Target, a CENP-V/GFA domain-containing protein from Gammaproteobacteria: MHHFGKCLCGAVRYQISGPITDVIYCHCSQCKKQSGSAFMAFGSVKHTALQISGADSLQSYCASENAERKFCRNCGSTLFWQHCGNYGKTYSCFALGTLDTEFKPQDWQHYYTDDKASWFEIQDGHRQYGTEP

Starting binder, a nanobody: DVQLVESGGGVVQPGGSLRLSCVASGYTVSQMAVGWYRQAPGKEREKVAHIFPPGFEGYADSAKGRFTISRDESKNTVYLQMNSLRPEDTAAYYCRAEPKTTKDSYWGQGTLVTVSS

Structure prediction before any mutation:
Amino acid sequence: MHHFGKCLCGAVRYQISGPITDVIYCHCSQCKKQSGSAFMAFGSVKHTALQISGADSLQSYCASENAERKFCRNCGSTLFWQHCGNYGKTYSCFALGTLDTEFKPQDWQHYYTDDKASWFEIQDGHRQYGTEP
Amino acid sequence: DVQLVESGGGVVQPGGSLRLSCVASGYTVSQMAVGWYRQAPGKEREKVAHIFPPGFEGYADSAKGRFTISRDESKNTVYLQMNSLRPEDTAAYYCRAEPKTTKDSYWGQGTLVTVSS
Repeated sequence: MHHFGKCLCGAVRYQISGPITDVIYCHCSQCKKQSGSAFMAFGSVKHTALQISGADSLQSYCASENAERKFCRNCGSTLFWQHCGNYGKTYSCFALGTLDTEFKPQDWQHYYTDDKASWFEIQDGHRQYGTEP
Repeated sequence: DVQLVESGGGVVQPGGSLRLSCVASGYTVSQMAVGWYRQAPGKEREKVAHIFPPGFEGYADSAKGRFTISRDESKNTVYLQMNSLRPEDTAAYYCRAEPKTTKDSYWGQGTLVTVSS
């Protein structure tokens, strides 16, 4: 229920004081290019449960109108993904790889698996959503 | 079993609007990914819009700025609001639902949209 995380250099730090309600592995092309990985793993929390220190080191990039992608301008770590629609009015998404505390999700889903990297295979048995952009 | 019933199709003039409804039963709409697809005669079926269980929506390029997907959990319904309709939007429109906890997917029987030029 209480979690901590930070970027690689430590300039941006955050605390989570509420439940991580959704766990999403996103295989879309933008998430792959931003992470340099087969997918980006996100958790969702309410805005009121997320406290950020060092926010002046966050930089934003909008590859599309749907979301704002926030990263540390000093070290490049991806930290937050902010939906620009109704969901984003209540929830923020954060990059699970930046957690410093142990977290064991019970379930997760794969989004945009039509864009899945050709060199990666999903073998975890969790729900996959294929979606053409 | 999930059952999906689409409605709201019809004939409209170019520039007109329609709202499609997809009423789900057997599963809560917010626990499924729900998408709208369309198939014009002689063409492959294509996704138009989707909404994932948390509430993230997305659109095909052909729909951006003109179509809006939304849902009403109290009526267990997903909507597609279609504005500024064009003759190339003429197609059968289908709702697809994919529960997040299983590998199943479900289709409605479709509703016809005709935009006369």

The site combines a largely aromatic patch on the target (I24, H83, Y87, Y111 and Y112) with a loop near its C-terminus that includes R127 and Y129. At the start, the nanobody's CDR2 covers the patch and its CDR3 follows the loop. Residues are numbered sequentially along each chain, with no antibody scheme. All structures and binding effects here come from computer models, not measurements.

What happens when CDR2 takes three polar swaps, F52H, P53D and G55S? F52 rests against target Y111, Y112 and Y129, P53 meets Y129, and G55 grazes H83 and Y87.

Result: Computed binding drops sharply, and the model cannot place the binder reliably. Polar groups may suit this tyrosine-rich surface poorly, though the three effects can't be separated. The starting design remains the template, the best so far and the base for the next swap.

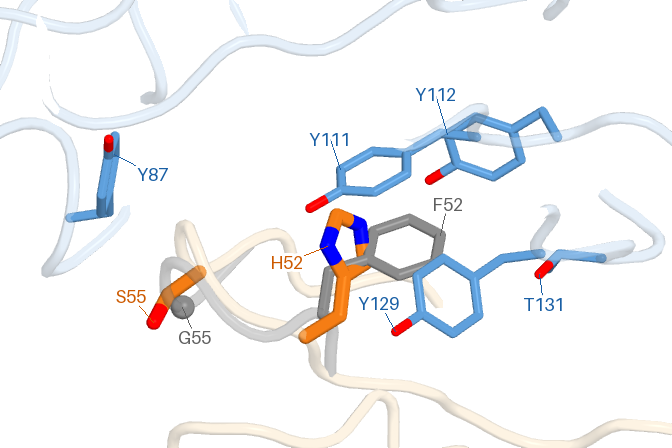
F52H and G55S overlaid on the earlier pose near target Y111, Y112 and Y129, with old side chains gray, new ones orange and target residues blue. Each close-up shows one of several predicted models, with close polar atoms joined by dashes; some don't hold up in repeat predictions, and the text doesn't count them.

What does E98A do in CDR3? E98 forms a salt bridge with target R127, lies against Y129 and hydrogen-bonds to it through the backbone.

Result: The design outperforms the template in silico and replaces it. The salt bridge goes, but A98 keeps the Y129 contacts and adds target P133. Binder A33 also reaches P133, while framework Y37 and K47 meet E132. A smaller, uncharged side chain probably lets the target's acidic tail settle closer.

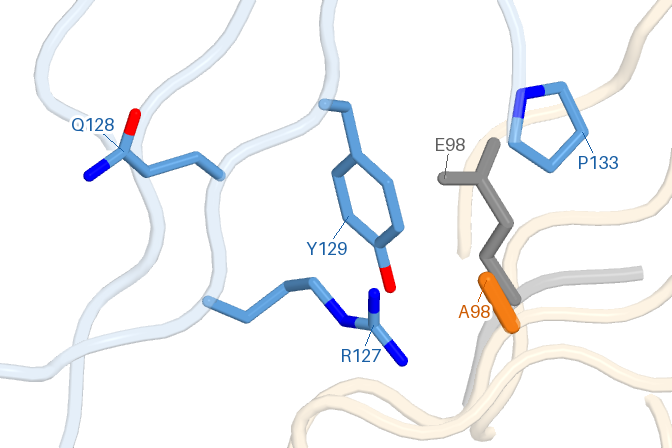
E98A beside target R127, Y129 and P133.

How does F56H fare in CDR2? F56 nestles among target I24, W81, H83, Y87 and Y111.

Result: Computed binding goes down, so the template stays. H56 keeps H83, Y87 and Y111 but loses I24 and W81. In this pose, the smaller, more polar ring seems to fill the hydrophobic hollow less well.

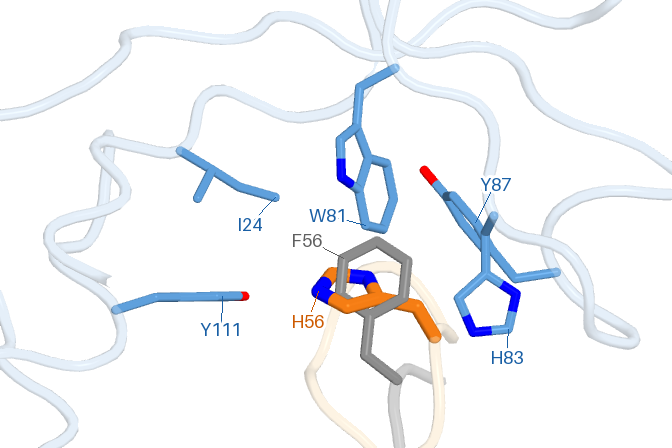
F56H among target I24, W81, H83, Y87 and Y111.

What about reversing a CDR3 charge with K100D? K100 leans on target Q109, and its backbone hydrogen-bonds to Y129.

Result: It underperforms badly in silico. D100 instead touches target R127 and bonds to the Q128 backbone, while binder A98 and T102 lose backbone hydrogen bonds. The rearrangement appears to cost more than the new contacts return.

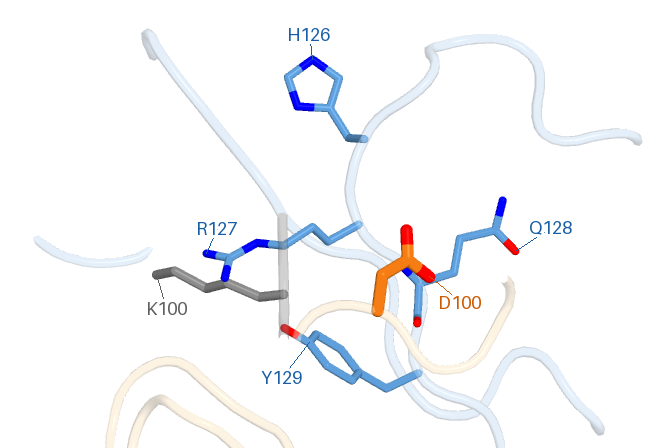
K100D near target R127, Q128 and Y129, with the old binder overlaid on the new pose.

Next door, what comes of P99S? This CDR3 proline's contact is a backbone hydrogen bond to target R127.

Result: Computed binding falls a long way. S99 keeps that bond, but binder A98 loses its bond to target Y129, and Y37 leaves E132. Proline restricts the backbone, so its job may be to hold CDR3 in shape.

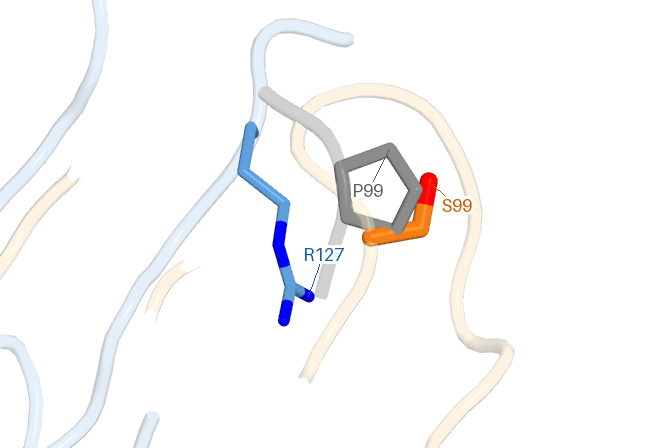
P99S next to target R127.

How do P54F, F56H and E57T work together in CDR2? P54 touches target D22 and Y87, F56 occupies its hollow, and E57 has no consistent partner in this template.

Result: The trio lands far below the template in silico. F54 takes over target I24, W81, Y87 and Y111, H56 moves to W81 and hydrogen-bonds to Y112, and T57 only brushes the surface. These contacts don't explain the size of the drop.

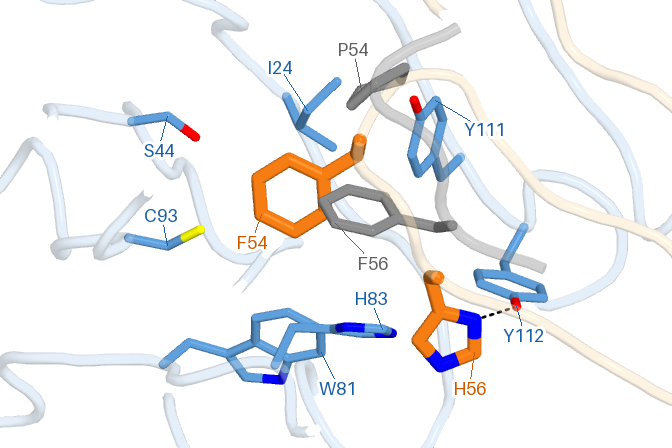
P54F and F56H around target I24, W81, Y111 and Y112.

And if P54F and F56H come with K100D? The template still has P54 on target D22 and Y87, F56 in the hollow, and K100 at Q109 and Y129.

Result: Computed binding goes up, and all three swaps enter the template. The pose shifts. F54 lies against target D22, I24 and Q109 and makes a backbone hydrogen bond to Y111. H56 meets I24, Y87 and Y111, D100 hardly engages, and binder H50 gains a hydrogen bond to Y112. F56H and K100D each hurt alone, and P54F is never tested alone, so the gain belongs to the combination, perhaps through the new pose.

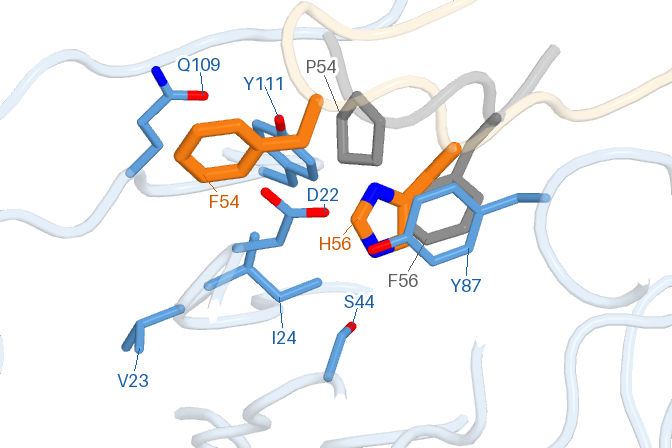
F56H and P54F near target D22, I24, Y87, Q109 and Y111.

What does P99V do in this setting? The backbone of P99 now hydrogen-bonds to both target R127 and Y129.

Result: The design underperforms in silico and is set aside. V99 keeps only the Y129 bond, and binder Y37 loses target P133, although new hydrogen bonds form elsewhere. With both serine and valine falling short, proline's rigidity is the likely asset.

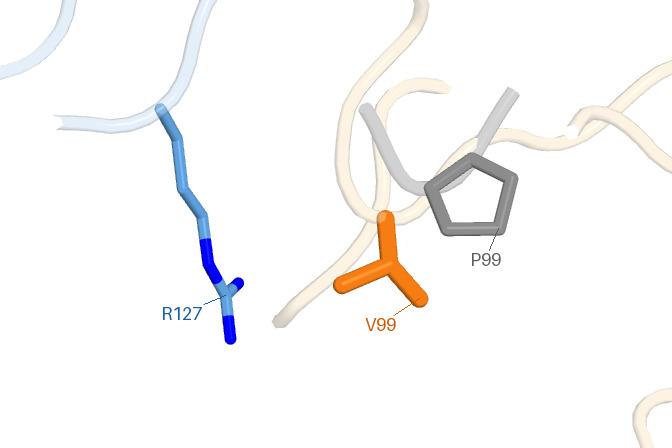
P99V next to target R127.

Over in CDR1, what is the effect of A33M? The small A33 side chain sits against target Y129.

Result: Up goes computed binding, and M33 joins the template. It has the same partner, Y129, while binder P53 gains target Q109. The contacts change little, but a longer, flexible nonpolar side chain plausibly fits the tyrosine ring more snugly.

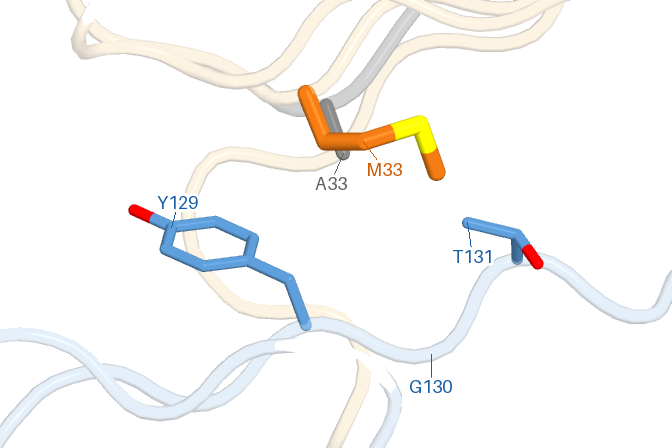
A33M beside target Y129, G130 and T131.

What follows from Q31W, P53L and T102V, one in each CDR? Q31 skims target R127 and Y129, P53 contacts Q109 and Y129, and T102 rests on Q128.

Result: This design underperforms by a wide margin in silico, with no dependable pose. Added bulk or the loss of a loop-shaping proline could be responsible, but no swap can be singled out.

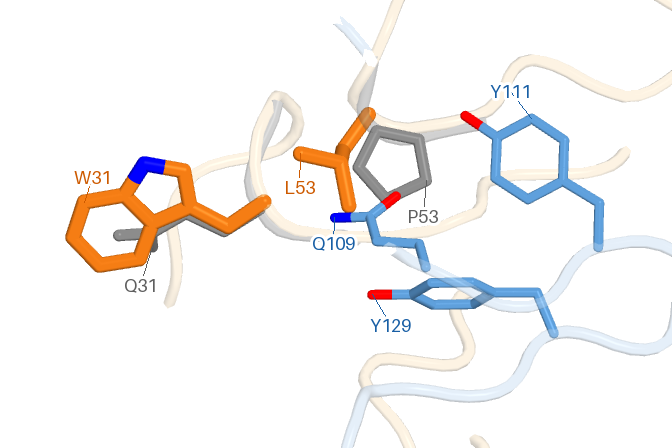
P53L and Q31W overlaid on the earlier pose near target Q109, Y111 and Y129.

How about M33Y, F52M and T101S? M33 touches target Y129, and F52 contacts Y111, Y112, Y129 and T131. In CDR3, T101 lies on Y129 and hydrogen-bonds to the backbone of Q128 and G130.

Result: Computed binding goes down steeply. Y33 trades Y129 for T131, S101 loses the G130 bond, and M52 keeps the same neighbours without a ring. Any of these could loosen the modelled hold on the target's loop.

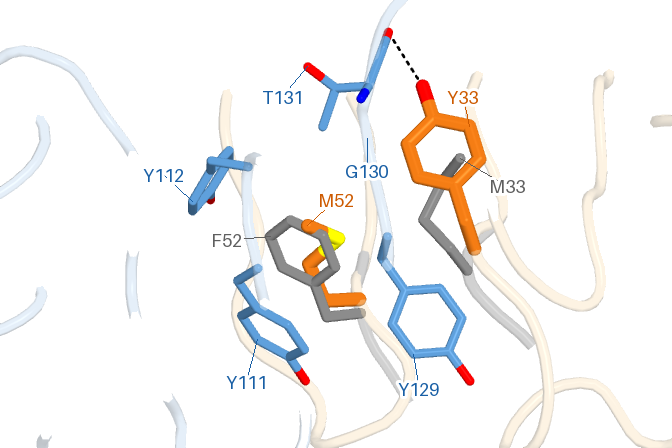
F52M and M33Y among target Y111, Y112, Y129 and T131.

What does F52P do by itself? F52 spans both parts of the site, from target Y111 and Y112 to Y129 and T131.

Result: In silico it falls far behind the template, and no convincing pose emerges. Proline removes the aromatic ring and may also distort CDR2, since it directly precedes binder P53.

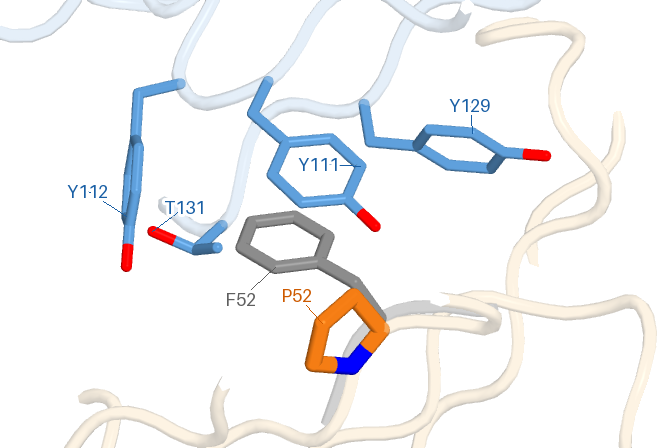
F52P overlaid on the earlier pose amid target Y111, Y112, Y129 and T131.

What if F52Y comes with the CDR3 swaps R96Q and D100T? F52 meets those target tyrosines and T131, R96 hydrogen-bonds to the backbone of target E132, and D100 only skirts R127 to Y129.

Result: Computed binding is much lower. Y52 keeps the tyrosines but loses T131, Q96 has no stable partner, and T100 touches Y129. Binder Y37 also loses its bond to T131 and its contact with P133. A looser grip on the tail is a plausible cause, though the responsible swap is unclear.

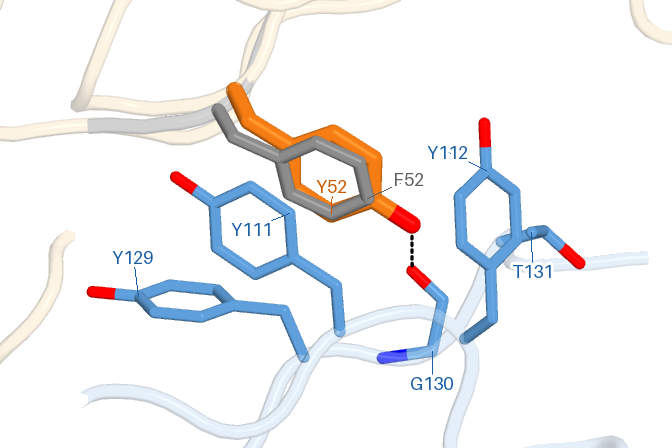
F52Y among target Y111, Y112, Y129 and T131.

How do the aliphatic swaps F54L and H56V fare alongside R96Q? F54 contacts target D22, I24 and Q109, H56 meets I24, Y87 and Y111, and R96 holds the E132 backbone.

Result: The design heavily underperforms in silico. L54 keeps its neighbours and adds Y111, but V56 loses I24 and Q96 merely grazes P133. Both R96Q designs fare poorly, which hints that the arginine matters without isolating it.

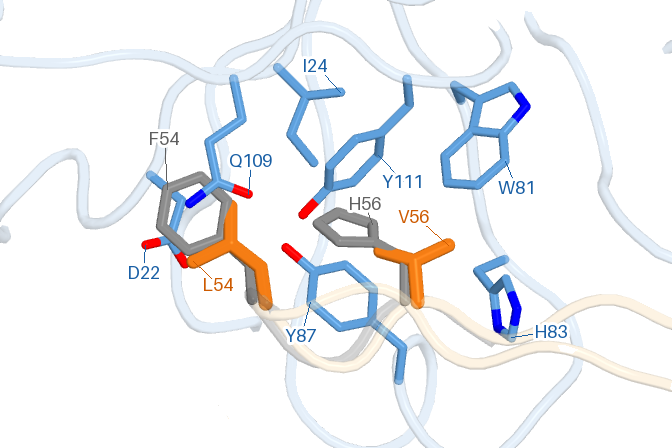
F54L and H56V near target D22, I24, Y87 and Y111.

What happens with G55R in CDR2? G55 has no side chain and makes only glancing contact with target Y87.

Result: Computed binding plunges, even though R55 forms a salt bridge with target D22 and lies against Y87. Across the interface, binder Y37 and K47 lose their hydrogen bonds to T131. Glycine may allow a turn that other residues strain, which would also fit the earlier design containing G55S.

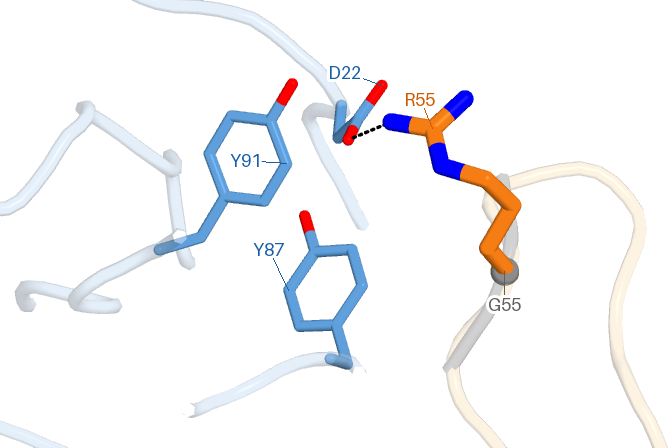
G55R near target D22, Y87 and Y91.

The best design overall is the template reached with A33M, which also carries E98A, P54F, F56H and K100D. It far outperforms the start in silico, and its interface is modelled with confidence.

Final sequence: DVQLVESGGGVVQPGGSLRLSCVASGYTVSQMMVGWYRQAPGKEREKVAHIFPFGHEGYADSAKGRFTISRDESKNTVYLQMNSLRPEDTAAYYCRAAPDTTKDSYWGQGTLVTVSS

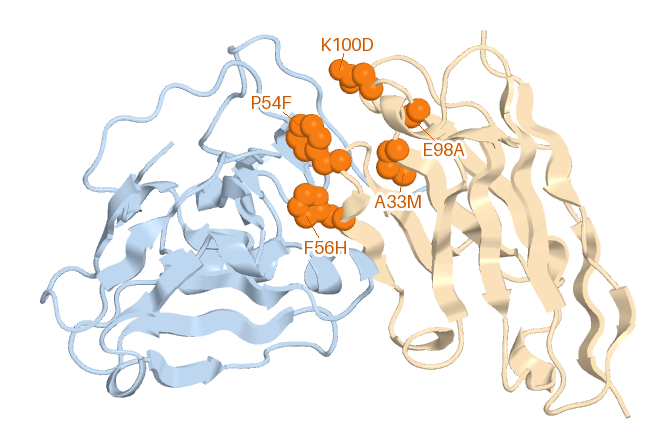
The whole final complex, with the target pale blue, the binder pale orange and the side chains that differ from the start as orange spheres.

So what does this target want? The predictions favor nonpolar and aromatic cover for its tyrosines: phenylalanine at binder position 52 between target Y111, Y112 and Y129, with methionine at 33 and proline at 53 against Y129. Around target I24, Y87 and Y111, they favor binder F54 and H56, but only as a package with D100. Binder H50 and E57 add hydrogen bonds to target Y112 and H83.

Along the target's tail, the models prefer a small, neutral residue at binder position 98 and a rigid proline at 99. Binder T101 and R96 bond to the target's backbone, while framework Y37 and K47 hold T131. The predictions argue against replacing binder F52, G55 or P99, and against chasing salt bridges: here, removing one raises computed binding, and adding one lowers it.